Edits to a minibinder against Paenibacillus RNA 2',3'-cyclic phosphodiesterase

The binder covers a surface of strands and loops on the RNA 2',3'-cyclic phosphodiesterase of Paenibacillus, where several arginines lie among aromatic, aliphatic and small polar side chains. It is an 89-residue minibinder that meets this surface mainly through two helices and the loop after the second.

Target sequence: MSSETLRLFIAIPIDEKWREQLIEKSTLLKSNLHFQKWTHPEDYHITLKFLGDTSVSKIQQIEKLLNNVAEVTDPFELRGKGWGTFGSQTSPNILWASVGGDLNSLTELHRKIDDSMDGLFPRENRVFSPHLTIARRYKGKDQLKTSIEDYFPDAIESVISWSVKEMKLYESNLQKKPMYKSIASFKFV

Starting binder sequence: MIKYIKVRLYLEDKNGKYFLAESVVEEDANVADMKSYLEKYLEESDEDVTAEDLKDAVYDYLFDSEYFDIKSVEVREIEESEFQEDEVV

This is the structural model for those sequences.
Amino acid sequence: MSSETLRLFIAIPIDEKWREQLIEKSTLLKSNLHFQKWTHPEDYHITLKFLGDTSVSKIQQIEKLLNNVAEVTDPFELRGKGWGTFGSQTSPNILWASVGGDLNSLTELHRKIDDSMDGLFPRENRVFSPHLTIARRYKGKDQLKTSIEDYFPDAIESVISWSVKEMKLYESNLQKKPMYKSIASFKFV
Amino acid sequence: MIKYIKVRLYLEDKNGKYFLAESVVEEDANVADMKSYLEKYLEESDEDVTAEDLKDAVYDYLFDSEYFDIKSVEVREIEESEFQEDEVV
Repeated sequence: MSSETLRLFIAIPIDEKWREQLIEKSTLLKSNLHFQKWTHPEDYHITLKFLGDTSVSKIQQIEKLLNNVAEVTDPFELRGKGWGTFGSQTSPNILWASVGGDLNSLTELHRKIDDSMDGLFPRENRVFSPHLTIARRYKGKDQLKTSIEDYFPDAIESVISWSVKEMKLYESNLQKKPMYKSIASFKFV
Repeated sequence: MIKYIKVRLYLEDKNGKYFLAESVVEEDANVADMKSYLEKYLEESDEDVTAEDLKDAVYDYLFDSEYFDIKSVEVREIEESEFQEDEVV
């Protein structure tokens, strides 16, 4: 398509050790919980801003804006924390892993990106809720009756901490596996 | 308090099948972007797309776009005579 578009979003990749923990825990969950789609481990990320269907002609401008944000961003610490769901508690839309650590720096990074993209992309008016999607669309025959933590007696909270030193611009192709391809990286100072 | 909108999208695949995709989603959902995504999905699919396939595509779009609070998604195949303009209520 000569007027080509890519579906883009900006996100933080996760630490390899945390990825390994999430793989292990998601494997245990798959034997007990039925969700339509489980996130491929190479797709694990924490979204900072979704851009949507974006003209290829805008990519250089986007990269310049993100580079400007990265130049005024110090590395900061995050860690795995706990688990949660979005949507119905008895038939959730999303099962996610949460993050702890320097959430102020993470939230500020989100705001800087959203501010820098103003006029080019819509402002995000929803409360920023940093998370890592593990699974989508609960499909179990029985409604969930207990806290999701009952399926994870050994919570991953605060076991792994890492320094966040970069963010990435990703292309989303929902028909591929893995779905997300990094097209640019932006290192913090 | 979250407010919801009902979105009715009328879609045609490259094989001449018509669909109605109805979703009840967060009021700030980008309806034009959703329509564009689903049209591209239908154009690029190599296989015959069923109503269930398109329903899954709607959910994939919403989750990828960070719209997690979804009240309902329904998709059905329709006749050409039912095809009309999209609606947002």

All structures and effects on binding are computed rather than measured, with each outcome reflecting how a predicted interface is scored. Every step edits the best design so far, called the parent, and is compared with it. Edited residues belong to the binder, and the partners they contact belong to the target.

The first step changes Asp64 to Val in helix 2, and the result is inferior by the score. The aspartate forms a salt bridge with target Arg7, hydrogen bonds with Ser172 and Tyr180, and rests against Leu174. Valine offers only nonpolar contact with Phe50, and binder Ser65 also loses its hydrogen bond to Arg7. Loss of this polar network probably explains the decline.

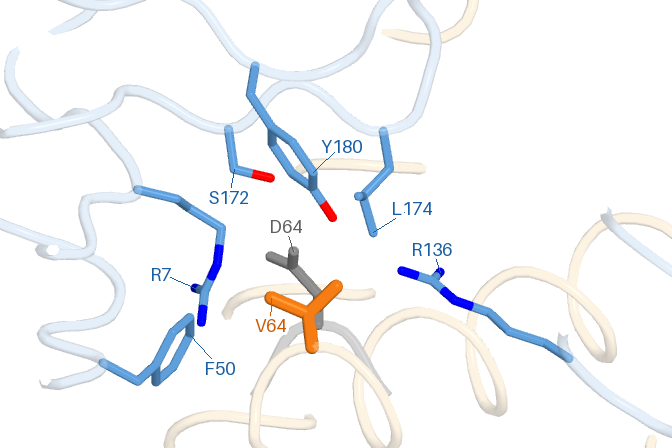
Asp64 to Val near target Arg7, Ser172 and Tyr180, with the old side chain in gray, the new one in orange and target residues in blue. Only one of the repeated predictions is pictured each time, with dashes for its possible hydrogen bonds; only those that persist from model to model count as bonds in the text.

Changing Tyr59 to Asp, also in helix 2, gives an inferior score. The ring lies against target Arg137, and aspartate replaces that contact with a salt bridge while binder Asp56 loses its own bridge to the same arginine. The design appears to give up packing merely to relocate a charge pair.

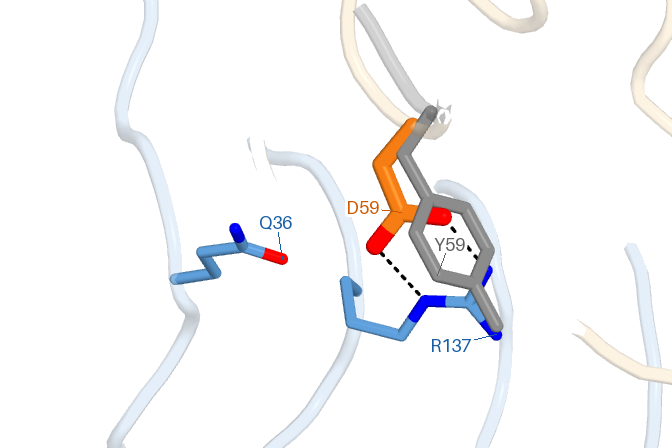
Tyr59 to Asp beside target Gln36 and Arg137.

In the loop after helix 2, Glu66 to Trp scores about level with the parent. Tryptophan gives up a hydrogen bond to target Thr47 but spreads across Thr47, Leu48, His110, Glu124, Arg126 and Phe128. Other contacts shift too, with binder Asp64 trading Arg7, Ser172 and Leu174 for a salt bridge to Arg136. Gains and losses may cancel, and Glu66 stays.

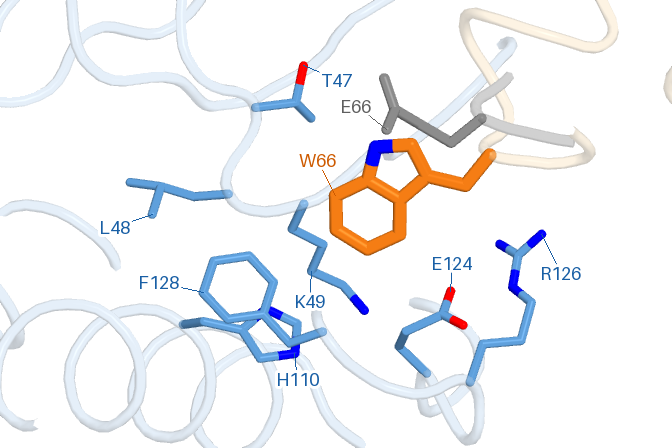
Glu66 to Trp among target Thr47, Leu48, His110, Arg126 and Phe128.

Phe68 to Asp, in the same loop, proves inferior by the score. Phenylalanine sits against target Phe86, Ile94 and His131, and its backbone hydrogen bonds with Asn93. Aspartate retains only the Ile94 contact, which suggests that a carboxylate is poorly suited to this largely nonpolar patch.

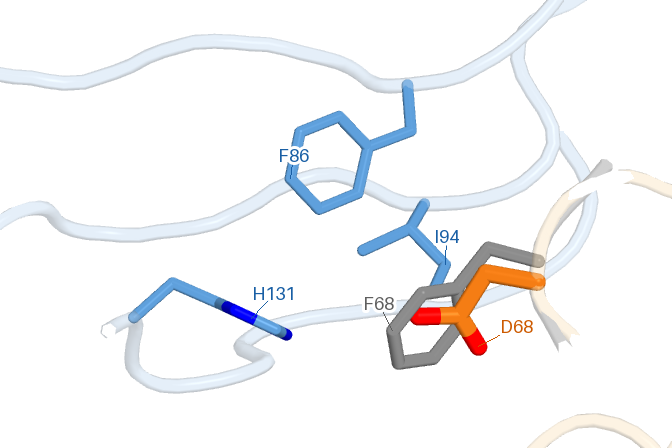
Phe68 to Asp with target Phe86, Ile94 and His131.

The loop edit Ser45 to Leu leaves the score essentially unchanged and is not kept. Both side chains only graze target Gln175, so the larger leucine seems to find little surface to bury.

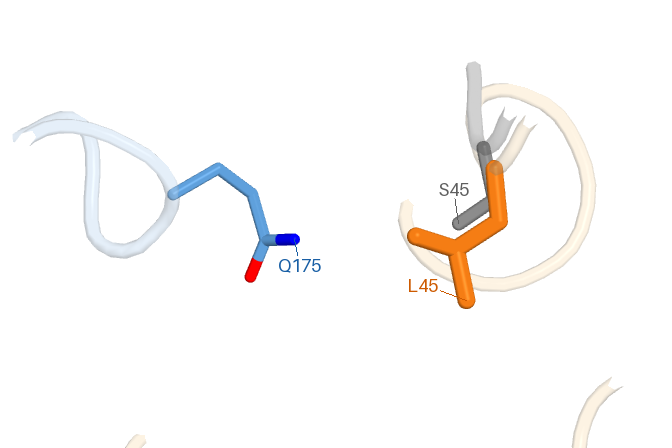
Ser45 to Leu near target Gln175.

Phe63 to Leu, in helix 2, is superior by the score and becomes the parent. Leucine stays against target Ile94, Arg136 and Arg137 but no longer meets Asn93, and neighbouring binder Asp64 gains a salt bridge with Arg136. The smaller hydrophobic side chain may leave room for that pair to form.

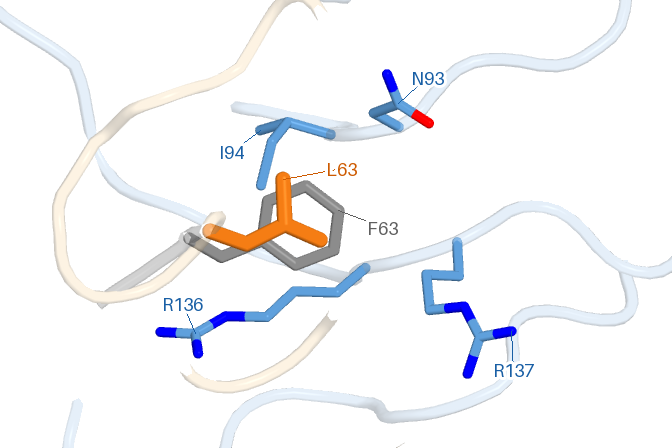
Phe63 to Leu among target Asn93, Ile94, Arg136 and Arg137.

The next step combines Asp64 to Leu with the loop edit Tyr67 to Glu, and its score is far inferior. Leucine touches target Arg136, Leu174 and Met179 but cannot keep the Arg136 salt bridge or the hydrogen bonds to Ser172 and Tyr180. Binder Glu66 also loses its bond to Thr47. Position 67 only brushes Arg126 in either form, so the contacts point toward position 64, although the two effects are not separated.

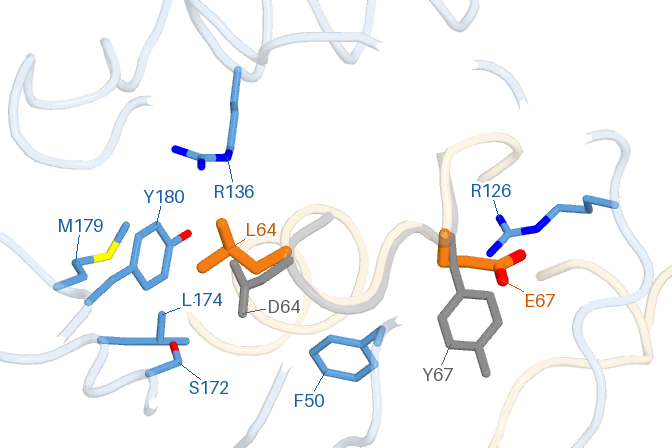
Asp64 to Leu and Tyr67 to Glu with target Arg126, Arg136, Ser172, Leu174 and Tyr180.

With Asp60 to Lys in helix 2, the design is far inferior by the score. The aspartate pairs with target Lys37 in the parent, whereas the variant cannot be placed reliably on the target. Its contacts are therefore unknown, but repulsion between the new lysine and this basic surface is a plausible cause.

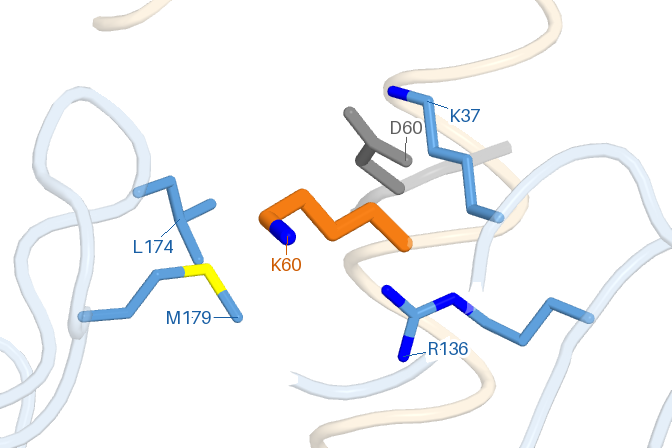
Asp60 to Lys with target Lys37, Arg136, Leu174 and Met179.

Ser65 to Ala, at the end of helix 2, earns a superior score and is carried forward. Both residues lie against target Phe50, while binder Asp33 and Ser36 in helix 1 gain hydrogen bonds to Asp53. A methyl group probably suits the aromatic neighbour better than a hydroxyl does, and alanine's preference for helices may also help.

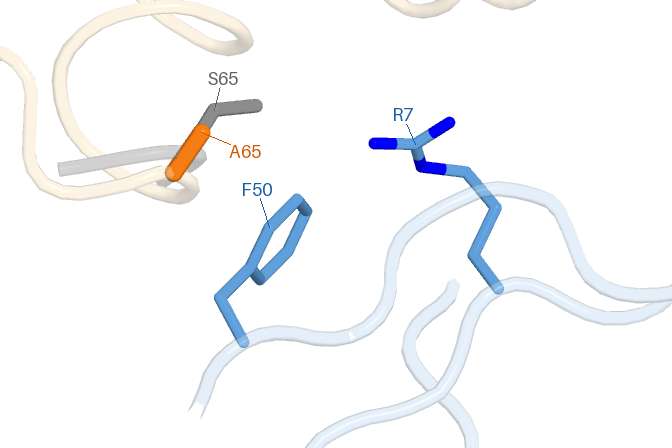
Ser65 to Ala beside target Arg7 and Phe50.

Changing Ile70 to Ser in the loop yields a variant inferior by the score. Isoleucine makes only marginal contact with target Asn93, and serine adds a backbone hydrogen bond to it. The contacts do not explain the decline.

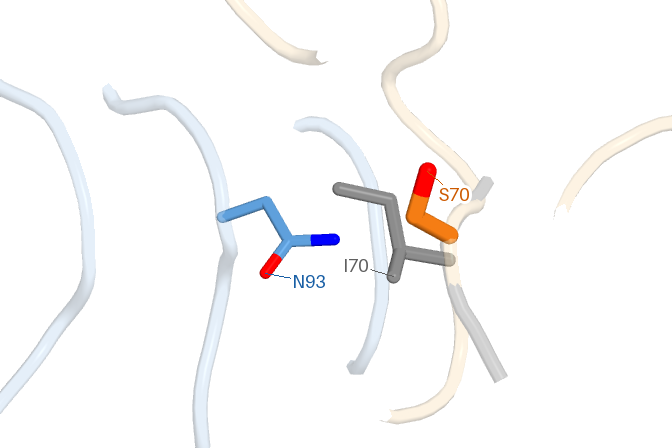
Ile70 to Ser near target Asn93.

Phe68 to Val makes no appreciable difference to the score, so the parent stands. Valine loses target His131 but keeps Phe86, Ile94 and the backbone bond to Asn93. Set beside the aspartate variant, this suggests that nonpolar character matters more here than an aromatic ring.

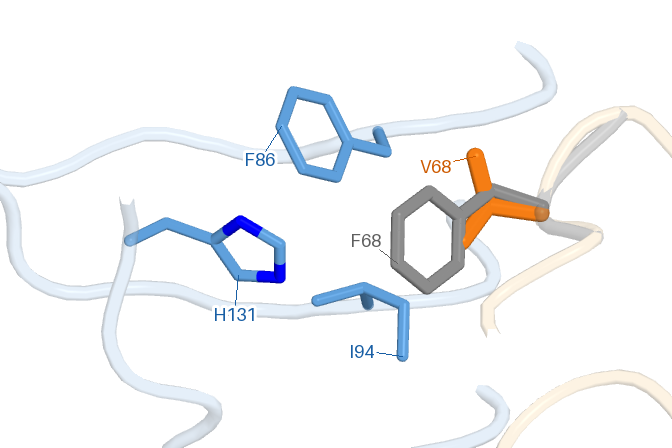
Phe68 to Val with target Phe86, Ile94 and His131.

Asp28 to Thr, in the loop before helix 1, scores on a par with the parent and is not retained. Aspartate skims target Asn125 and Arg126, whereas threonine settles against Arg126, and the backbone of binder Ala65 gains a hydrogen bond to that arginine. These additions bring no evident predicted benefit.

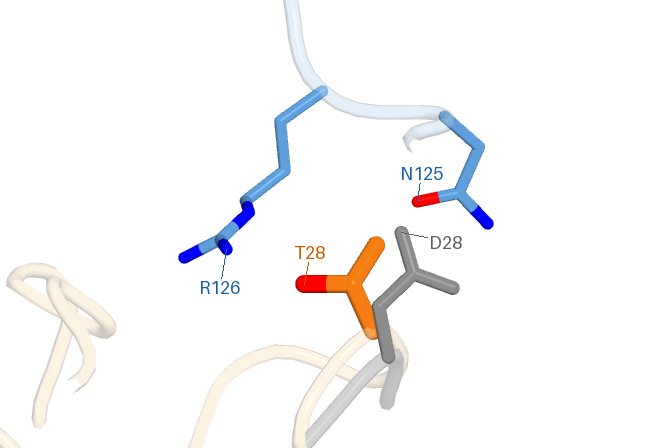
Asp28 to Thr near target Asn125 and Arg126.

Together, the loop edits Phe68 to Pro and Asp69 to Tyr are superior by the score, and both enter the parent. Proline keeps target Phe86 and the backbone bond to Asn93 while releasing Ile94 and His131. Tyrosine lies against Phe86 and Gly87, where the aspartate has no consistent partner. Elsewhere, binder Asp64 regains its salt bridge with Arg7, Glu66 adds a hydrogen bond to His131, and Asp28 settles against Arg126. Proline may stiffen the loop while tyrosine extends its nonpolar contact, but neither edit can be credited alone.

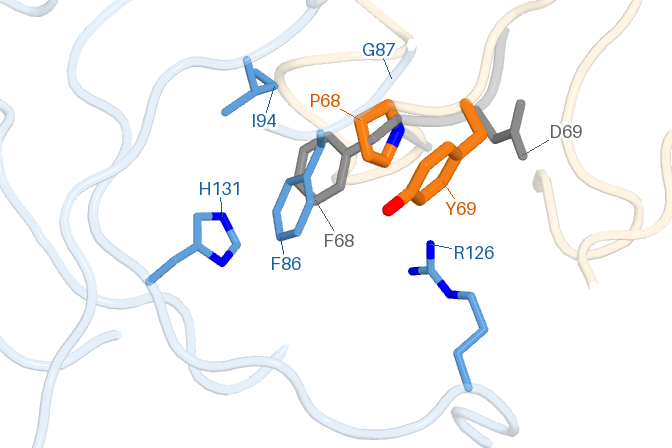
Phe68 to Pro and Asp69 to Tyr with target Phe86, Gly87, Ile94 and His131.

Repeated on this new parent, Asp28 to Thr is inferior by the score. Either residue rests against target Arg126, but the variant loses the salt bridge from binder Asp33 to Arg7 and the hydrogen bonds from binder Asp33 and Ser36 to Asp53. An edit that is neutral in one background thus seems to disturb helix 1 in another.

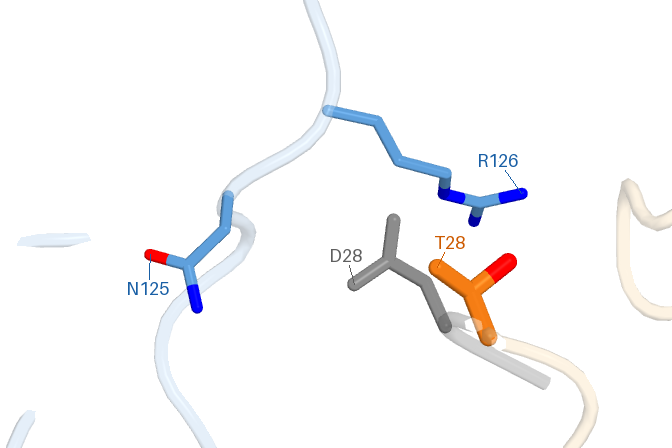
Asp28 to Thr on the current parent, with target Asn125 and Arg126.

Pairing Tyr59 to Asn with Asp64 to Ser gives an inferior score. Asparagine still lies against target Arg137, but serine keeps only Leu174, losing the salt bridges to Arg7 and Arg136 and the bonds to Ser172 and Tyr180. Binder Lys40 gains a hydrogen bond to the backbone of Thr5. The missing carboxylate is the likelier cause, though loss of the ring may contribute.

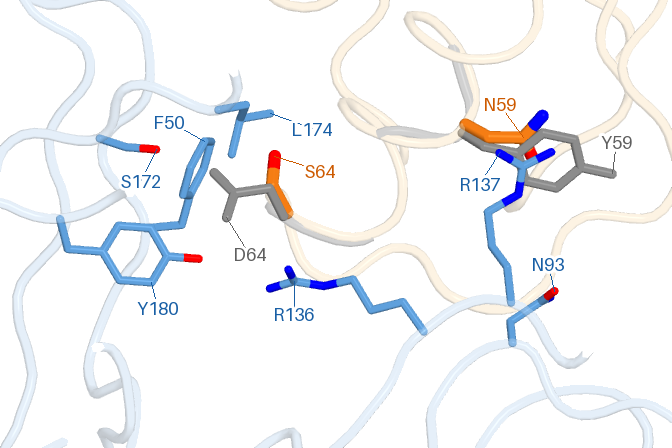
Tyr59 to Asn and Asp64 to Ser with target Arg136, Arg137, Ser172, Leu174 and Tyr180.

A step carrying Asp64 to Lys and Glu66 to Thr comes out far inferior by the score. In the parent, these two acids between them engage target Arg7, Arg136, Ser172, Tyr180, Thr47 and His131. No dependable bound arrangement emerges for the variant. Removing both acids and adding a positive charge beside arginines probably undermines the electrostatic match.

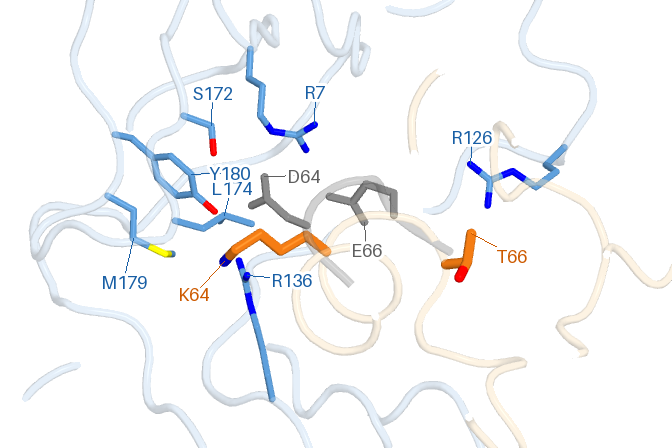
Asp64 to Lys and Glu66 to Thr, laid onto the parent's pose, with target Arg7, Arg126, Arg136, Ser172 and Tyr180.

For Ala65 to Tyr combined with Glu66 to Trp, the score is far inferior to the parent's. Position 65 leaves target Phe50 for Arg7 and Gly52. Tryptophan meets Phe50, Phe86, Arg126 and His131 but lacks the glutamate's hydrogen bonds to Thr47 and His131. Binder Asp60 gains salt bridges to Lys37 and Arg136, while Asp64 loses Arg7 and Leu63 loses Arg137. Since tryptophan alone is tolerated in the starting design, crowding from the tyrosine, or from the two rings together, is a reasonable inference.

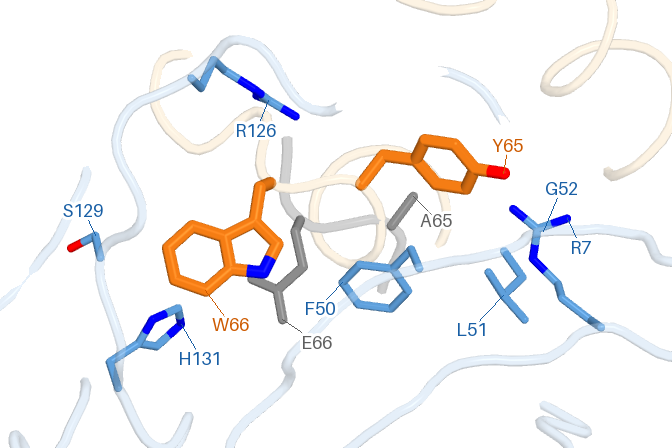
Ala65 to Tyr and Glu66 to Trp among target Arg7, Phe50, Gly52, Arg126 and His131.

Asp56 to Asn, in helix 2, roughly matches the parent's score and is not adopted. A hydrogen bond to target Arg137 replaces the salt bridge, so a neutral polar partner appears sufficient here.

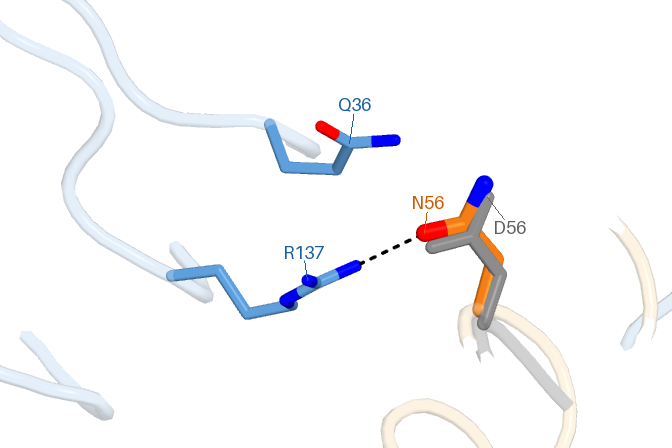
Asp56 to Asn beside target Gln36 and Arg137.

The best design overall carries Phe63 to Leu, Ser65 to Ala, Phe68 to Pro and Asp69 to Tyr. It is far superior to the starting design by the score, and its interface is predicted with confidence.

Final binder sequence: MIKYIKVRLYLEDKNGKYFLAESVVEEDANVADMKSYLEKYLEESDEDVTAEDLKDAVYDYLLDAEYPYIKSVEVREIEESEFQEDEVV

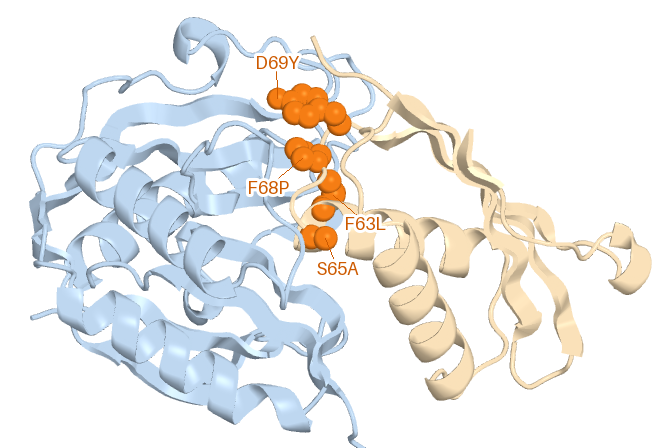
The whole final complex, with the target in pale blue, the binder in pale orange and the side chains that differ from the start as orange spheres.

The predictions favor a binder that presents acidic side chains to this basic surface from helix 2 and the following loop. Binder Asp64 is the clearest case, pairing with target Arg7 and Arg136 and hydrogen bonding with Ser172 and Tyr180, and every variant that replaces it is inferior by the score. Aspartate is strongly preferred to lysine at position 60. Binder Glu66 bonds with target Thr47 and His131, although tryptophan can stand in for it in the starting design, and position 56 accepts either an acid or an amide. Helix 1 adds support through the bonds from binder Asp33 and Ser36 to target Asp53.

Around these polar contacts, the predictions favor side chains that pack without crowding: tyrosine at binder position 59 against target Arg137, leucine at 63 against Ile94 and the nearby arginines, and alanine at 65 against Phe50. A nonpolar residue suits position 68 against Phe86, with the best result coming from proline paired with tyrosine at 69, and isoleucine is preferred to serine at 70. The changes to avoid, by these predictions, are positive charge at 60 or 64, any loss of the acid at 64, aspartate at 59 or 68, and large rings at 65 and 66 together.